User: The target is a DUF2190 family protein from Hyphomicrobiales.

Target sequence: MKTFIQDGQVVPMTAPAGGVTSGTAYLIGGVVVVAMQDAAVGAKFPAMVDGCMWLPKQPALAIAEGSVLYWDNTNKYLTTTTASNTKCGFAYNGGALAADAQIQIRLYAQSQ

Starting antibody Fv, numbered sequentially along each chain: VH: EVQLVESGGVLVKPGGSLKLSCAASGFTFSNYWMSWVRQTPEKRLEWVATIDDDGKYKYYTDDVKGRFTVSRDNARNNLFLQMSHLRSEDTGIYYCSRGHRSLYFEFWGRGTTLTVSS VL: DIQMTQSPTSLSVSVGETVTITCRISENVGKFLAWYQQKEGKSPQLLVYAASKLADGVPSRFSGSGSGTQYSLKINSLQSEDFGNYYCQHHLKIPLTFGGGTKVEIK

Modelled complex:
């Protein structure tokens, strides 16, 4: 197949200003990705765009299973607030209690 | 057995300052979010402040922001509420509460009464 | 702030009657709702959390129900020790808010 390059769960992306740290979420253009390794600004890195993982949750917010999740790039956490945030997946495995620091997200990279 | 004992409530003039304390026992204090809830003379319940288990996050109801500070001493199992610029509408019974991780209040202390009056 | 409206404000009832208290909420709280009982001269005590789950030691004559923006506390066959004030509270997000209370008193 002449046009096929690779499976799409992990794609090469360019590290934004400040670089990236493995295991951390980043908003790159219109998509939320998780860096799979450290990279300095301008370096290519493997970006996870699809999968199940733990990411930070807005403190003192309860989230029910199946809730749509948005990345707050200012505060660097997942929330249910849509305004100024980027849709990036949904809560699974019971969601999260208000005091939980992290939540299980099924990440799916989606242009807004 | 979970015990929460509040103290420090007195009569204070408007504009005054006061620190409330809550002594906790019967559980691992450092594992729990703690809250202050007050009851007005009209019997309404009002959430005042919440502090997370290590004191990193502190939350306040809007009308006490800038006047009240919640704090904790995990080594001595104490919760505190430092209050300043007290107003007559701050009058009430102040309860210390152990919050569940879902932010409902499982256990309540006996309360301490604050009166703000001339 | 999430506004919470309880109805009725007060009830006069006899022992053995069934009581229902309603909490209407200004937004969907996803079943993150609690109920408290406060007897005269006492601190509040948790009855129900997560809309329908009974706290430890609460008699089975109490039940919570509801979803979205409307929730109810039901007391089947009310006993003499059940007189007092009842409050709903959402536990969805900060700021936390309570309903205005419902007084349940002897007829």

Reply: All structures and binding effects discussed here are inferred by computation, not observed in experiments.

User: What does VH S102V do?

Reply: Predicted binding is weaker. Ser102, in CDR-H3, only grazes target Leu97 and Ala98, and the valine variant has no reliable docking. A branched side chain may crowd this spot or strain the loop.

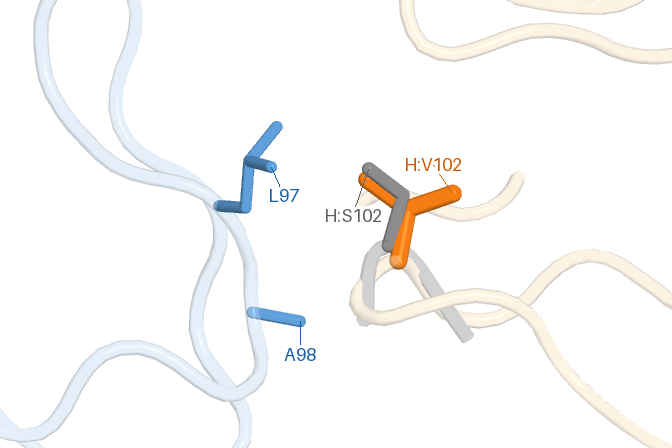
VH S102V near target Leu97 and Ala98, with the old side chain gray, the new one orange and the target's residues blue. Only one of the repeated predictions is pictured each time, with dashes for its possible hydrogen bonds; some don't hold up in repeat predictions, and the text doesn't count them.

User: And VH Y59K?

Reply: It is predicted to impair binding greatly. Tyr59, in CDR-H2, rests against target Ala60, while with lysine the complex cannot be placed confidently. A flexible, charged chain probably covers alanine's methyl group less well than a broad ring.

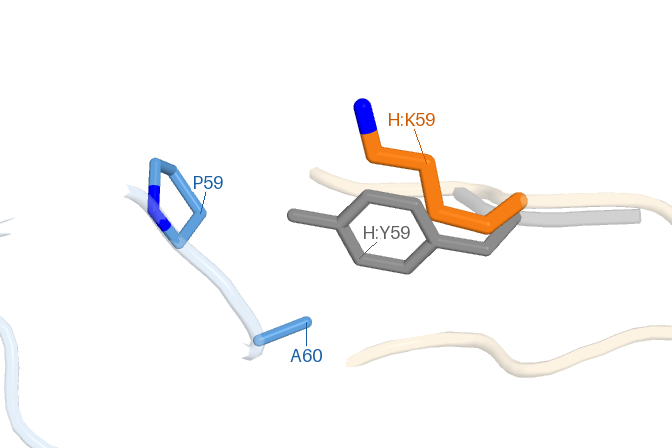
VH Y59K with target Pro59 and Ala60.

User: What about VH Y59H/L103M?

Reply: Predicted binding is much weaker. VH Tyr59 and Leu103 both meet target Ala60, and Leu103 also reaches Ala98. The variant yields no dependable arrangement. Histidine is smaller and more polar than tyrosine, and methionine more flexible than leucine, but neither can be blamed individually.

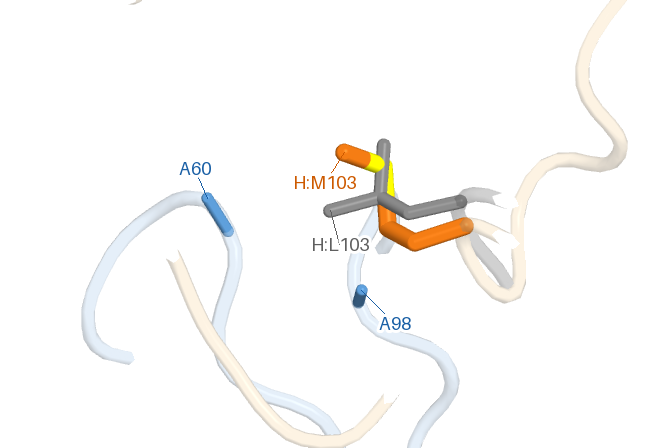
VH L103M with target Ala60 and Ala98.

User: How does VH L103F fare?

Reply: This mutation is predicted to impair binding severely, leaving the docking uncertain. Leucine fits against target Ala60 and Ala98, where a rigid ring may be too bulky despite being hydrophobic.

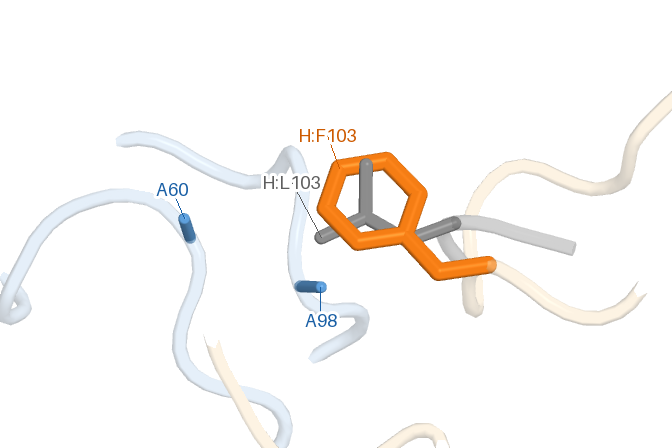
VH L103F with target Ala60 and Ala98.

User: What happens with VH S102G?

Reply: Predicted binding is stronger, and this variant becomes the current lead. Glycine brushes target Leu97 and Ala98 just as serine does, so contacts don't explain the gain. Together with the valine result, it suggests that the loop benefits from minimal bulk or greater backbone freedom here.

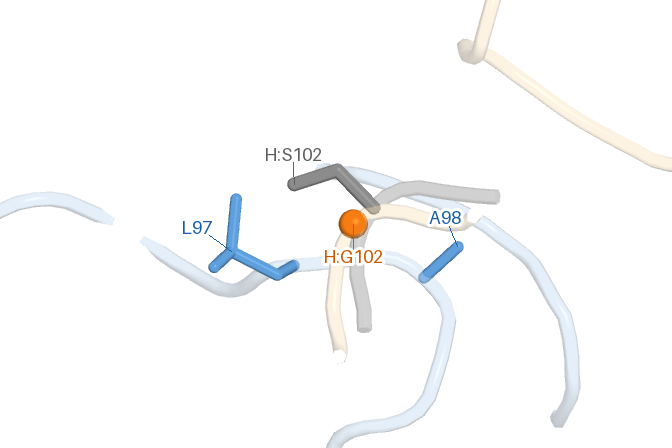
VH S102G with target Leu97 and Ala98.

User: On that background, what about VL I94E?

Reply: Predicted binding is far weaker than for the current lead. Ile94, in CDR-L3, lies against target Ala60 and forms a backbone hydrogen bond with it. Glutamate gives no trustworthy docking, plausibly because it brings a charge to a nonpolar contact.

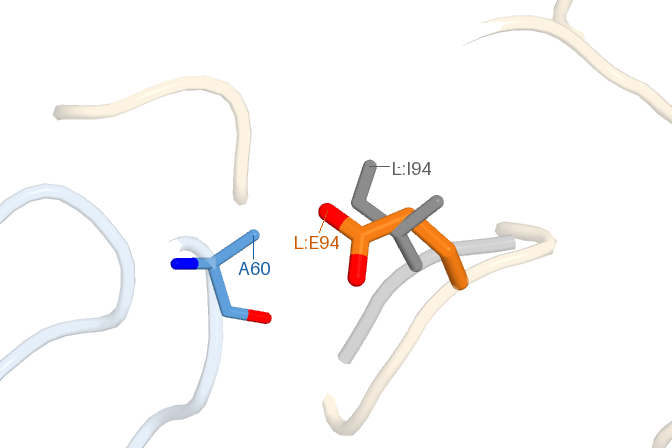
VL I94E overlaid on the earlier design's pose, with target Ala60.

User: And VH R101K?

Reply: Predicted binding is essentially unchanged, so the current lead stays. Arg101 contacts target Leu97, makes backbone hydrogen bonds with Ala98 and Ala99, and forms a salt bridge with Asp100. Lysine keeps the Leu97 contact and backbone bonds and adds packing against Ala99, but loses the salt bridge, which therefore seems dispensable.

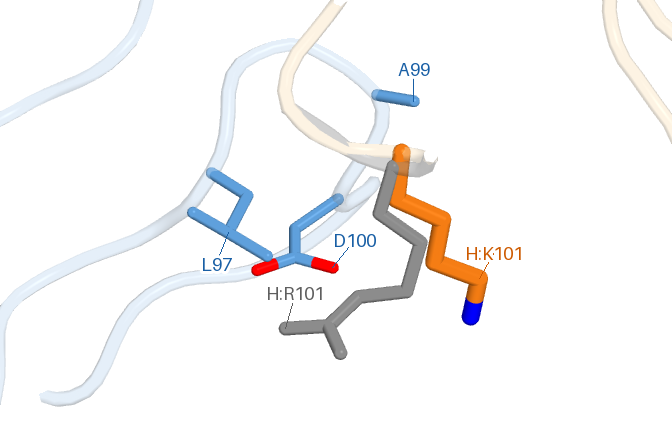
VH R101K with target Leu97, Ala99 and Asp100.

User: What does VH R101Y do?

Reply: It is predicted to impair binding sharply. No credible docking replaces arginine's contacts along target Leu97 to Asp100. Since lysine is tolerated, the site may need a slender, flexible side chain, perhaps with a positive charge, and tyrosine offers neither.

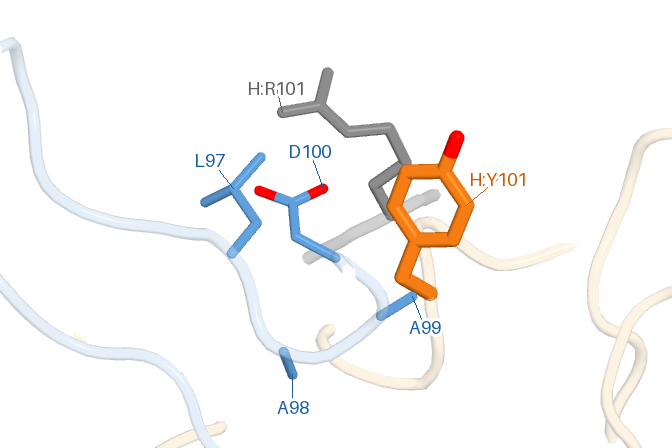
VH R101Y overlaid on the earlier design's pose, with target Leu97, Ala98, Ala99 and Asp100.

User: How about VH Y104N?

Reply: It is predicted to improve binding, and joins S102G in the current lead. Neither residue at this CDR-H3 position touches the target consistently. Elsewhere, VH Trp33 gains contact with target Pro59, while VH Arg101 loses its backbone bond to Ala98 and VL Ile94 loosens from Ala60. The benefit may be indirect, through the loop's shape.

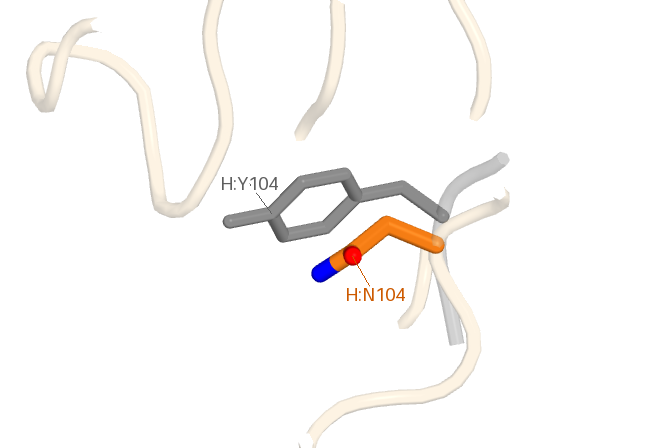
VH Y104N, with no target residue close enough to be drawn.

User: What is the effect of VH W33D?

Reply: Predicted binding is much weaker. Trp33, in CDR-H1, spans target Pro59, Ala60 and Ala99, and with aspartate no convincing complex emerges. A short, charged side chain presumably cannot replace the indole's wide nonpolar face.

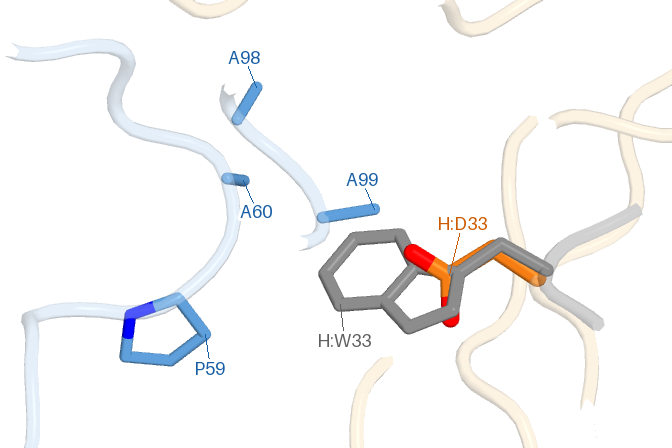
VH W33D overlaid on the earlier design's pose, with target Pro59, Ala60, Ala98 and Ala99.

User: And VL I94L?

Reply: Predicted binding is weaker. Isoleucine only skims target Ala60 in the current lead, and leucine actually sits more snugly against it, so contacts don't account for the loss. Isoleucine's branching next to the backbone may help shape CDR-L3, a feature that both leucine and glutamate lack.

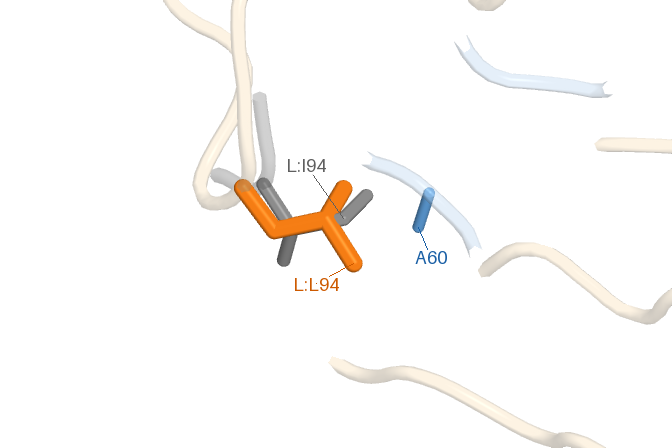
VL I94L with target Ala60.

User: What about VL F32V?

Reply: This is predicted to impair binding heavily. Phe32, in CDR-L1, covers target Ala62, Ile63, Ala64 and Leu97, whereas valine reaches only Ala62. Both are hydrophobic, so the ring's size and reach appear to be what matters.

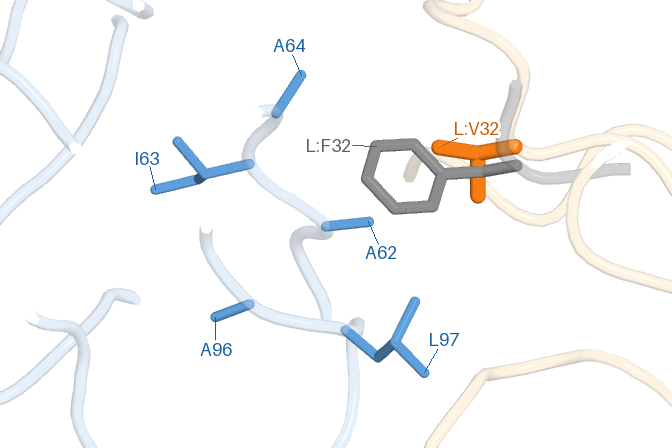
VL F32V with target Ala62, Ile63, Ala64, Ala96 and Leu97.

User: What happens with VH G55E/VL G30F?

Reply: Predicted binding is stronger, and both mutations enter the current lead. VH position 55, in CDR-H2, has no lasting target contact as glycine or glutamate. VL position 30, in CDR-L1, just brushes target Ala64 as glycine or phenylalanine. The contacts leave the gain unexplained, and neither mutation can be credited alone.

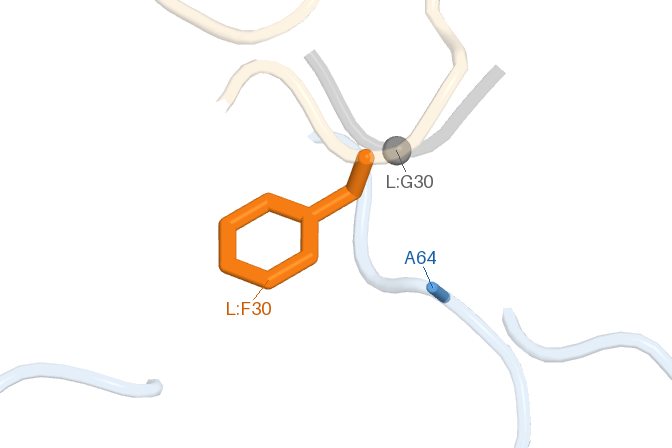
VL G30F with target Ala64.

User: How does VL L92P fare?

Reply: Predicted binding is far weaker. Proline keeps this CDR-L3 position's backbone hydrogen bond with target Ala62 but loses leucine's packing against it. VL Phe30 settles onto target Ala64, while VH Trp33 slips off Pro59. The hydrogen bond alone seems insufficient, and proline may also constrain the loop unfavorably.

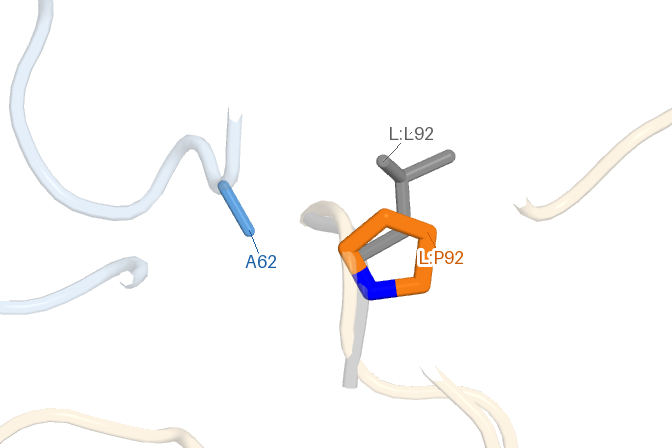
VL L92P with target Ala62.

User: And VH H100T?

Reply: Predicted binding is about the same, so the mutation is not kept. In CDR-H3, histidine's faint contact with target Leu97 gives way to threonine's faint contact with Ala99. Again VL Phe30 gains contact with target Ala64 and VH Trp33 loses Pro59, which suggests that those shifts alone don't explain the proline result.

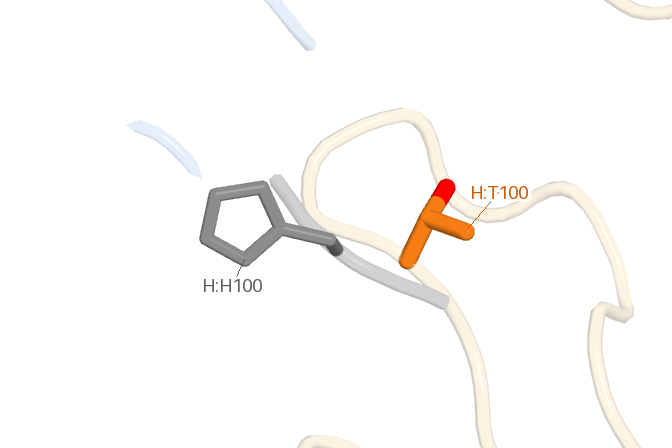
VH H100T, with no target residue close enough to be drawn.

User: Which design is best overall, and what does this target want from a binder?

Reply: The best carries VH G55E/S102G/Y104N and VL G30F. Its predicted binding is much stronger than the starting design's, with moderate confidence in the modelled interface.

Final sequence: VH: EVQLVESGGVLVKPGGSLKLSCAASGFTFSNYWMSWVRQTPEKRLEWVATIDDDEKYKYYTDDVKGRFTVSRDNARNNLFLQMSHLRSEDTGIYYCSRGHRGLNFEFWGRGTTLTVSS VL: DIQMTQSPTSLSVSVGETVTITCRISENVFKFLAWYQQKEGKSPQLLVYAASKLADGVPSRFSGSGSGTQYSLKINSLQSEDFGNYYCQHHLKIPLTFGGGTKVEIK

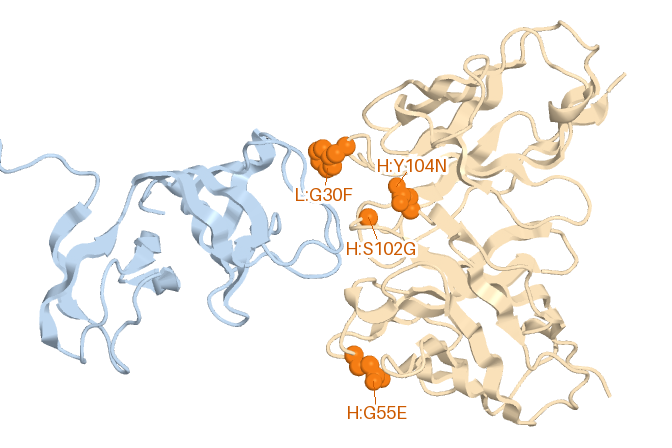
The whole final complex, with the target pale blue, the binder pale orange and the side chains that differ from the start as orange spheres.

The predictions favor broad nonpolar coverage of the target's alanine-rich loops, Pro59 to Ala64 and Ala96 to Asp100. Large aromatics do much of this: VH Trp33 over target Pro59, Ala60 and Ala99, VH Tyr59 on Ala60, and VL Phe32 across Ala62 to Ala64 and Leu97. VH Tyr57 also contacts target Pro59, though its importance is untested.

Leucine suits VH 103, against target Ala98, and VL 92, where it combines packing with a backbone bond to Ala62. Isoleucine is preferred at VL 94. VH 101 favors a long, basic side chain, arginine or lysine, with its backbone bonded to target Ala98 and Ala99. The predicted gains come from positions with little direct contact: glycine at VH 102, asparagine at VH 104, and VH Glu55 together with VL Phe30.

The predictions argue against charges at VH 33, VH 59 or VL 94, aromatic rings at VH 101 or 103, valine at VH 102 or VL 32, and proline at VL 92.